The target is an ASCH domain-containing protein from Actinomycetes, possibly a single domain of a longer chain. The site is made mostly of loops, bordered by helices and strands, and mixes hydrophobic side chains and exposed backbone with several acidic residues.

Target sequence: MSASPTVEEFWAEVRTALPGLPEAVPEAWAFGATPDHADGLLALVLEGTKTATASSLWDLEHTGDPVPGVGELSIILDGRGVPRALLETTAVEVVAFDEVSESHAFAEGEGDRSLAQWREVHEHYWRAYSASPRGFESRMPIVCERLKLRYAEGRAASTARP

Starting nanobody (VHH): DVQLVESGGGLVQPGGSLRLSCAASGRTFSINAMGWFRQAPGKEREFIGAIYVESGSTYYALSEYGRFTISRDNSKNTLYLQMNSLRPEDTAVYYCAAATRVGPYVRSIMEYWGQGTLVTVSS

Co-folded model of the target and the binder:
């Protein structure tokens, strides 16, 4: 019945639904490291449980990716690479891994939402998947972002919605 | 694992066109995404665009919008970059990259890299 949209087609749909967005297509990416994990984390965003994310500053530096700024838009892909949501970064803080707050861990929405589980999961994640050869260290700089859902596939996320 | 070999670079006049190829070999069934990057002398590596293998979804950096087209021949495991309306500032080494996973920021998930192919745009 329907082929999945390209990122460009998704962006065109979003711009039609949300006036005032830039013509430039935002960076598109998926949470996690595996298709199932990406689908699970996206679901948490869509249900309002996940409102934060974390990146390794060492990875960004190694790959030449910019640190996200407040107001930056991101297109979120599911585990199959299909664009599903538009997020806006509403706050950015860089802190050491061992200084990430309980509030941030809770906002990431994973598991029991505790800081202890957040640390265990994310240490495992960066040991297994970091792009930087520096890998994981407890003092590694973490880019903590707060996120606002602006659009989900087929609908705008606005204060006027029922 | 996965090996990537770019080809198709060369000298082209401004306003011309060029098609780059990137042949993938090895464990190609595990590739989830492929992309093109370039690096001009004295500049940082620049993302051009990517394709997600299963969905066919494509994404391009803003600066290249409309002049470059990424496509992939799944039967040959070959990624293409069609470059039109070339300018001297497009002179760079062009790199193919591939990822076997998903993850944040398309550049951070790229795990395998080719050695590059030189494109020179000059009158």
């Amino acid at each position: 019945m329907s082929a999945s949209p390209t990122v460009e087609e998704f962006w065109a749909e979003v711009r039609t639904a949300l006036p005032g967005l830039p013509e430039a297509v935002p960076e598109a990416w998926a949470f996690g490291a595996t298709p199932d994990h990406a689908d699970g984390l996206l679901a948490l965003v869509l249900e309002g449980t996940k409102t934060a994310t974390a990146s390794s500053l060492w990875d960004l530096e190694h790959t030449g990716d910019p640190v996200p700024g407040v107001g930056e838009l991101s297109i979120i892909l599911d585990g199959r690479g299909v664009p599903r949501a538009l997020l806006e970064t509403t706050a950015v803080e860089v802190v050491a891994f061992d200084e990430v707050s309980e509030s941030h861990a809770f906002a990431e929405g994973e598991g029991d939402r505790s800081l202890a589980q957040w640390r265990e999961v994310h240490e495992h994640y960066w040991r297994a998947y970091s792009a930087s050869p520096r890998g994981f260290e407890s003092r590694m700089p973490i880019v903590c972002e707060r996120l606002k859902l602006r659009y989900a596939e087929g609908r705008a996320a606005s204060t006027a919605r029922p | 694992d996965v090996q990537l070999v770019e080809s198709g670079g060369g000298l082209v006049q401004p306003g011309g066109s060029l098609r780059l190829s990137c042949a993938a070999s090895g464990r190609t069934f595990s590739i989830n995404a492929m992309g093109w990057f370039r690096q001009a002398p004295g500049k940082e590596r620049e993302f051009i665009g990517a394709i997600y293998v299963e969905s066919g979804s494509t994404y391009y950096a803003l600066s290249e919008y409309g002049r470059f087209t990424i496509s992939r021949d799944n039967s040959k495991n070959t990624l293409y970059l069609q470059m039109n309306s070339l300018r001297p500032e497009d002179t760079a080494v062009y790199y193919c990259a591939a990822a076997t996973r998903v993850g944040p920021y398309v550049r951070s998930i790229m795990e395998y890299w080719g050695q590059g192919t030189l494109v020179t745009v000059s009158s």

Every structure and outcome here is computed, with no experimental backing. Numbering is sequential along each chain, and residues belong to the binder unless marked as the target's. At the start, CDR2 lies against target T6 to E8, V25 to A28 and L77 to G81. CDR3 covers target W29 to T34 and reaches target D65, Y129 and E145.

Note: G103D is expected to weaken the complex. G103, in CDR3, shares a backbone hydrogen bond with target A30, while the candidate has no reliable pose. A charged side chain may be hard to fit where two backbones run so close.

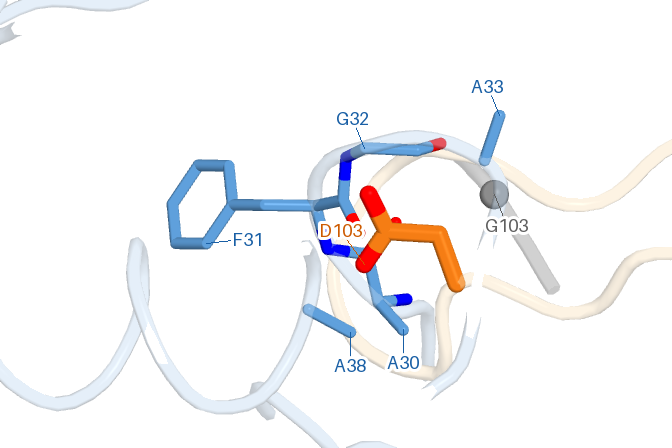
G103D laid onto the earlier pose near target A30 to A33, with the old side chain in gray, the new one in orange and target residues in blue. These views use one predicted model apiece and draw its polar contacts as dashes; some don't hold up in repeat predictions, and the text doesn't count them.

R107Y is predicted to make a worse binder. In CDR3, R107 rests against target D65 and forms a salt bridge with it. Tyrosine cannot supply the positive charge, which may be why this candidate is not placed with confidence.

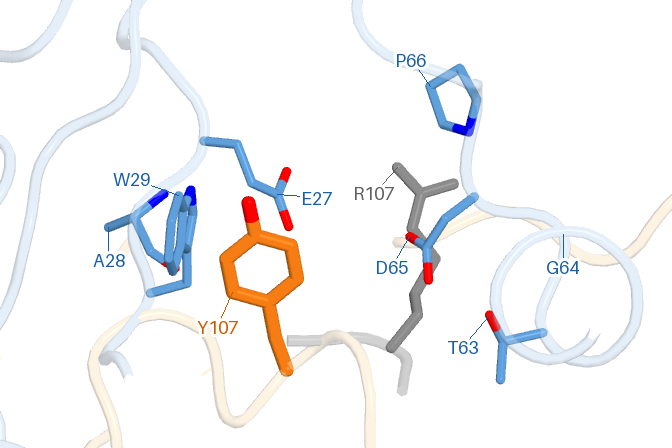
R107Y laid onto the earlier pose near target E27, D65 and P66.

In the V106L and S108G variant, the modelled interaction is roughly preserved. Both CDR3 positions are peripheral: L106 loses a glancing contact with target E27, and G108 grazes only target A131, where serine also brushed target T63 and D65. New CDR2 contacts with target G81 and V82 may offset the hydrogen bonds lost by R101 and G103. Neither replacement is kept.

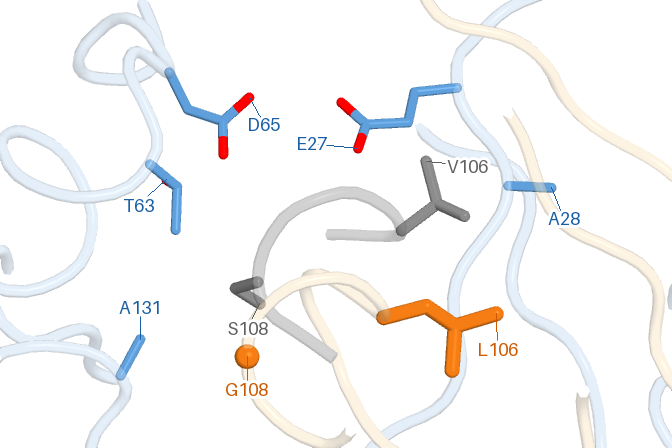
V106L and S108G with target E27, T63, D65 and A131.

For T58A, predicted affinity declines. T58, in CDR2, hydrogen-bonds to E8 on a target helix. Alanine has no hydroxyl, a plausible cost beside an acidic residue, though its pose is too uncertain to confirm this.

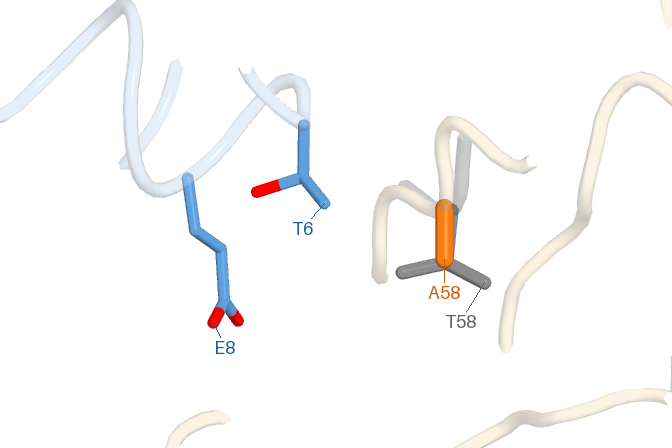
T58A with target T6 and E8.

Computed against the working design, R101Y is negative for binding. R101, in CDR3, leans on target Y129 and hydrogen-bonds to its backbone. The candidate has no dependable pose; perhaps a rigid ring cannot reproduce arginine's flexible reach.

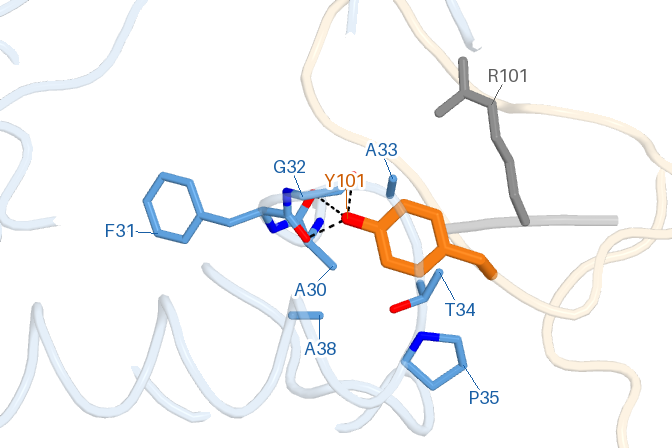
R101Y with target A30 to P35 and A38.

The expected effect of S55V with V106A on affinity is detrimental. S55, in CDR2, only skims target R80 to V82, and V106 only skims target E27. Such light contacts do not explain the decline, and the candidate's placement is unresolved.

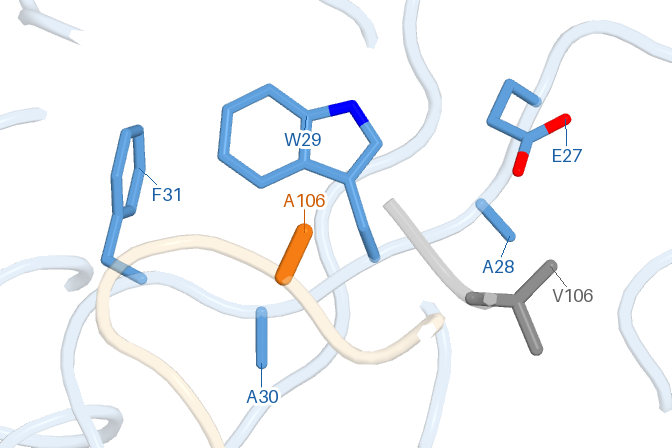
V106A laid onto the earlier pose near target E27 to F31.

Note: G103V with Y105F is expected to weaken the complex. Valine adds bulk beside target A30. Y105, in CDR3, contacts target L60 and D65 and hydrogen-bonds to target E145, and phenylalanine removes its hydroxyl. No reliable pose emerges, and either change could be responsible. The starting sequence remains the working design.

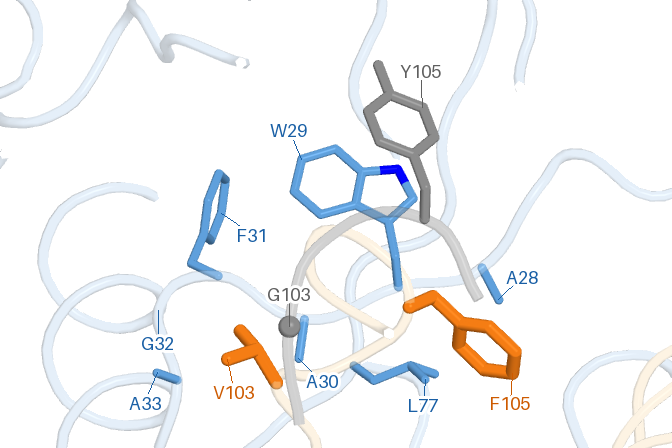
G103V and Y105F laid onto the earlier pose near target A28 to A33 and L77.

N32Y with P104L is predicted to make a better binder. In CDR1, N32 has no lasting target contact, whereas the larger Y32 reaches target G81. In CDR3, leucine lies against target W29 as proline did. S55, S57 and V102 gain hydrogen bonds to the backbone of target R80, G81 and A33, respectively, while R101, Y105 and R107 lose some packing. The two contributions cannot be separated, and both replacements enter the working design.

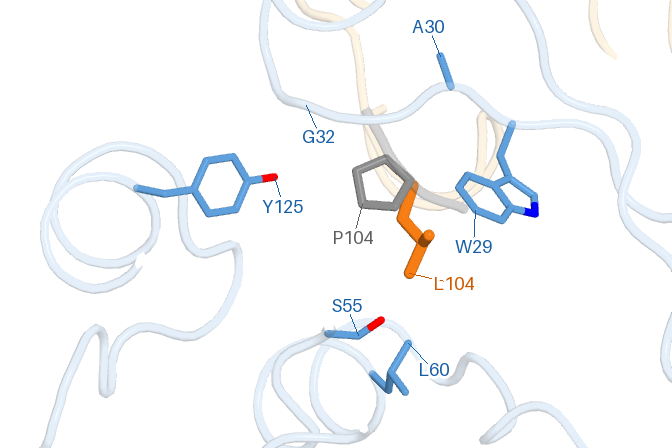
P104L with target W29, A30 and L60.

In the S55L variant, the modelled interaction is greatly weakened. S55 now hydrogen-bonds to the backbone of target R80. Leucine trades the hydroxyl for hydrophobic bulk and leaves the pose uncertain. The earlier candidate containing S55V is also consistent with a preference for a small polar residue here.

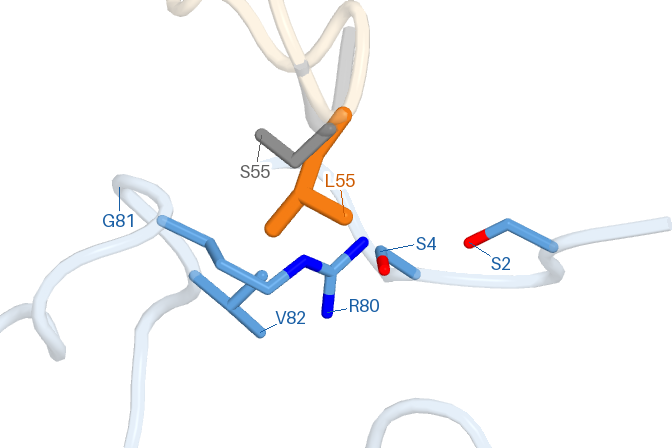
S55L laid onto the earlier pose near target R80, G81 and V82.

For Y32G, predicted affinity declines. Glycine removes the ring that rests on target G81, and no trustworthy pose remains. Since L104 is still present, this suggests that the tyrosine matters in its own right, although added loop flexibility may also contribute.

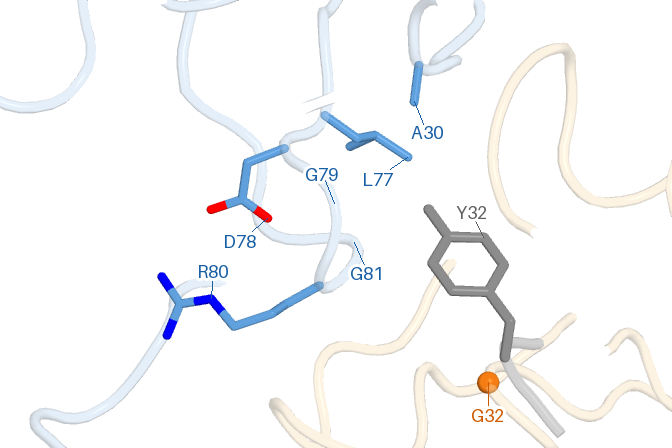
Y32G with target A30 and L77 to G81.

Computed against the working design, E54W is strongly negative for binding. E54, in CDR2, lies along target R80 and forms a salt bridge with it. Tryptophan is uncharged and may be too large for this spot, but the candidate cannot be positioned reliably.

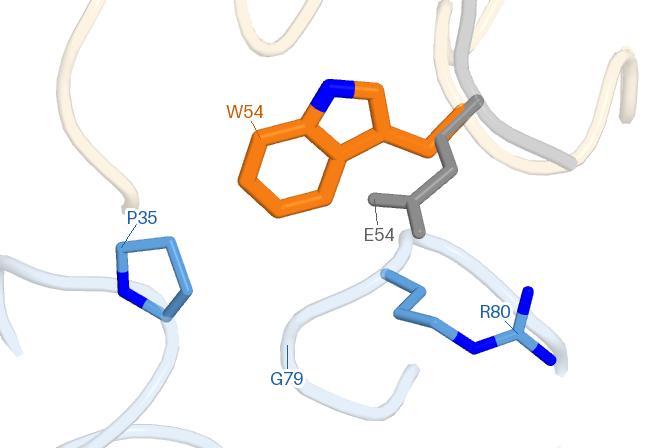
E54W with target P35, G79 and R80.

The expected effect of R101I with S108Y on affinity is severely detrimental. R101 by now only brushes target A33 and Y129, while S108 sits against target T63 and hydrogen-bonds to target D65. A bulky ring could disrupt that contact, but with two changes and an unresolved pose the cause stays open.

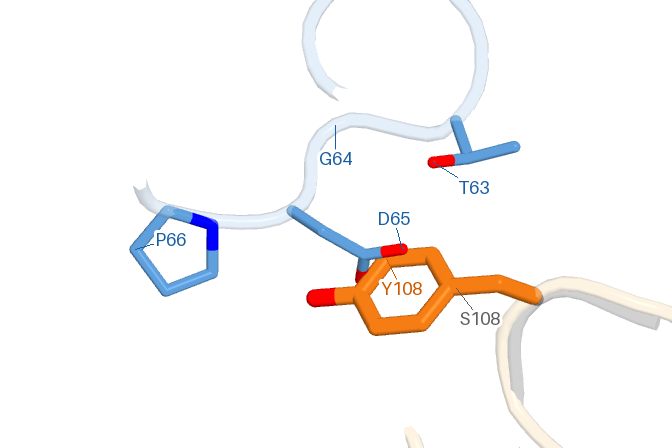
S108Y laid onto the earlier pose near target T63 to P66.

Note: E54S with L104R is expected to strengthen the complex greatly. S54 gives up the salt bridge but stays against target R80, hydrogen-bonding to it through both side chain and backbone. R104 keeps the contact with target W29 and adds a salt bridge to target E145. Arginine plausibly suits this spot because its long stem can lie on a ring while its tip reaches an acid.

Y60 also gains a hydrogen bond to target E8, and Y105 one to target P66. S57 and G103 lose theirs to target G81 and A30. Both replacements are carried forward, and neither can take the credit alone.

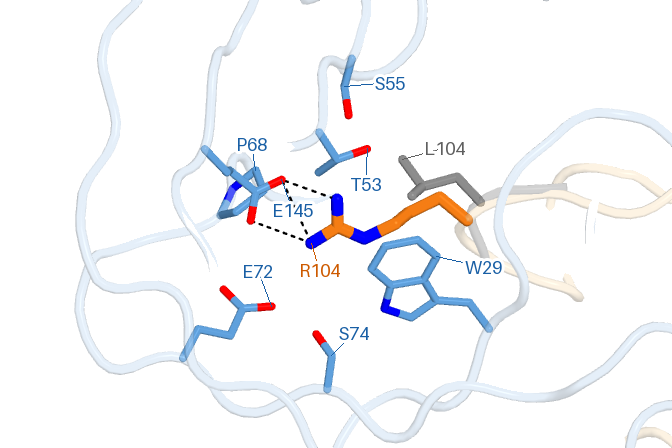
L104R with target W29, E72 and E145.

Y52F is predicted to make a much better binder. This CDR2 ring contacts target L77 and G81 with or without its hydroxyl. The gains appear elsewhere: Y32 meets target R80 and hydrogen-bonds to the backbone of target D78, and Y59 bonds to the backbone of target A28. Removing a polar group from a hydrophobic contact may let the neighbouring loops settle more closely. F52 joins the working design.

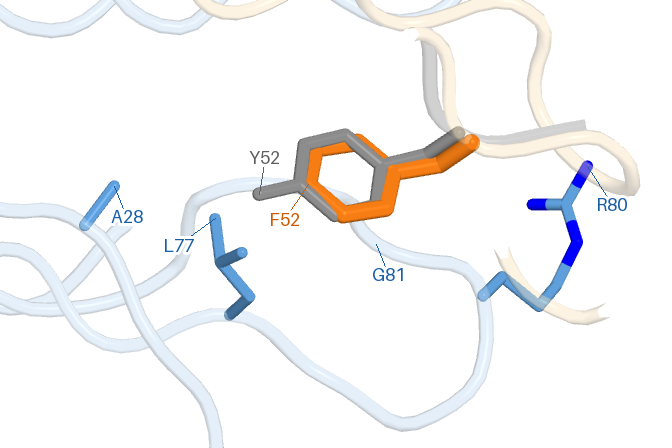
Y52F with target A28, L77, R80 and G81.

In the V102I variant, the modelled interaction is greatly weakened. V102, in CDR3, nestles among target A30, G32 to P35 and A38, with a backbone hydrogen bond to target A33. Isoleucine loses that bond and the contacts with target G32 and A38, while Y32 lets go of target D78 to R80. One extra carbon appears to be too much for this snug space.

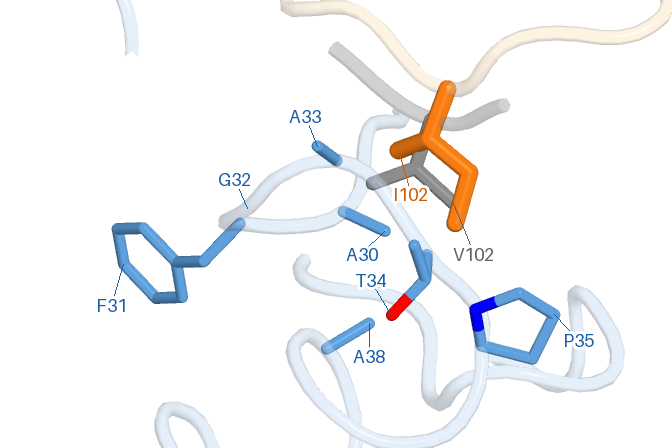
V102I with target A30 to P35 and A38.

For V102Y with R107N, predicted affinity declines sharply. Y102 loses target P35, A38 and the bond to target A33. N107 merely grazes target E27, where arginine formed salt bridges with both target E27 and D65. Y32 again loses target D78 to R80, and new polar contacts from R104 and Y105 to target E72 do not compensate. Added bulk and lost charge may both contribute.

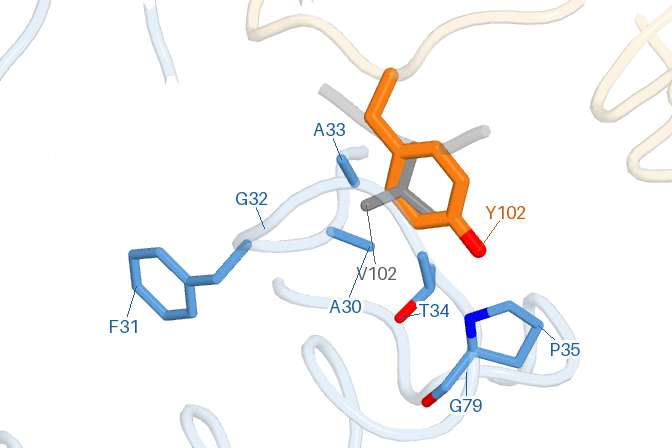
V102Y with target A30 to P35 and G79.

Computed against the working design, R104Y is negative for binding. Tyrosine retains target W29 and adds target L60, but offers target E145 a hydrogen bond in place of a salt bridge. Y32 also loses its contacts with target D78 to R80. Charge seems more valuable here than extra packing.

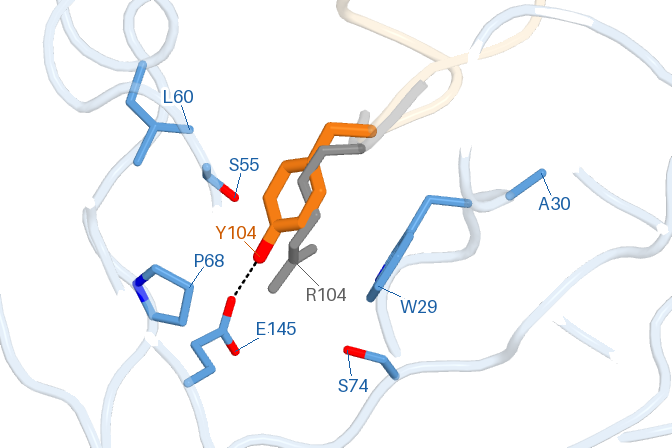
R104Y with target W29, L60 and E145.

The expected effect of Y32R on affinity is severely detrimental. Y32 spans target P35 and G79 to G81 and bonds to the backbone of target D78. Arginine keeps only target P35, and S54 and Y59 each lose a hydrogen bond. A flat ring probably fits this glycine-rich loop better than a flexible cation near target R80.

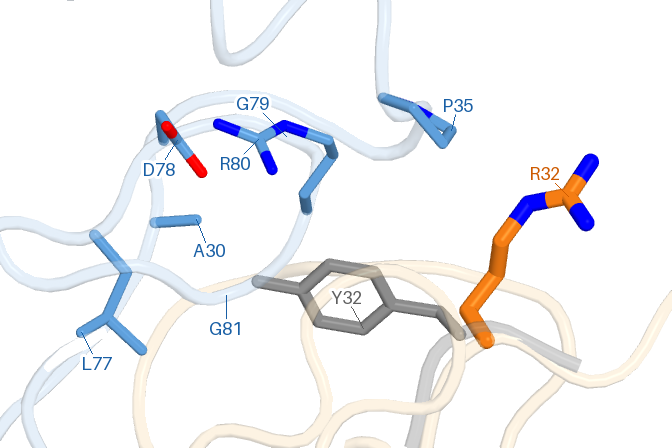
Y32R with target P35 and L77 to G81.

The best design overall carries N32Y, Y52F, E54S and P104R. It is predicted to bind far better than the start, and its interface is modelled with confidence.

Final sequence: DVQLVESGGGLVQPGGSLRLSCAASGRTFSIYAMGWFRQAPGKEREFIGAIFVSSGSTYYALSEYGRFTISRDNSKNTLYLQMNSLRPEDTAVYYCAAATRVGRYVRSIMEYWGQGTLVTVSS

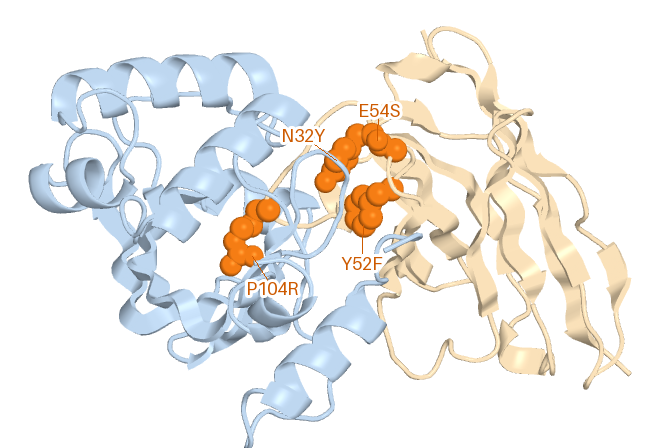
The final complex, with the target in pale blue, the binder in pale orange and side chains that differ from the start as orange spheres.

The predictions favor a binder that holds target L77 to G81 with aromatic rings and small polar residues: tyrosine at 32, phenylalanine at 52 and serines at 54 and 55, though S54 is tested only in a pair. Against target A30 to A38, they favor a compact valine at 102, followed by glycine at 103. The acidic part of the site suits arginines, with R104 spanning target W29 and E145 and R107 pairing with target E27 and D65. T58, Y59, Y105 and S108 add supporting hydrogen bonds, and R101 rests on target Y129.

The same predictions argue against bulky side chains at 54, 55 and 102, and against removing the ring at 32, the hydroxyl at 58 or the arginines at 101, 104 and 107. Even conservative replacements call for care, since one hydroxyl at 52 or one carbon at 102 shifts predicted binding greatly and alters the contacts of another loop.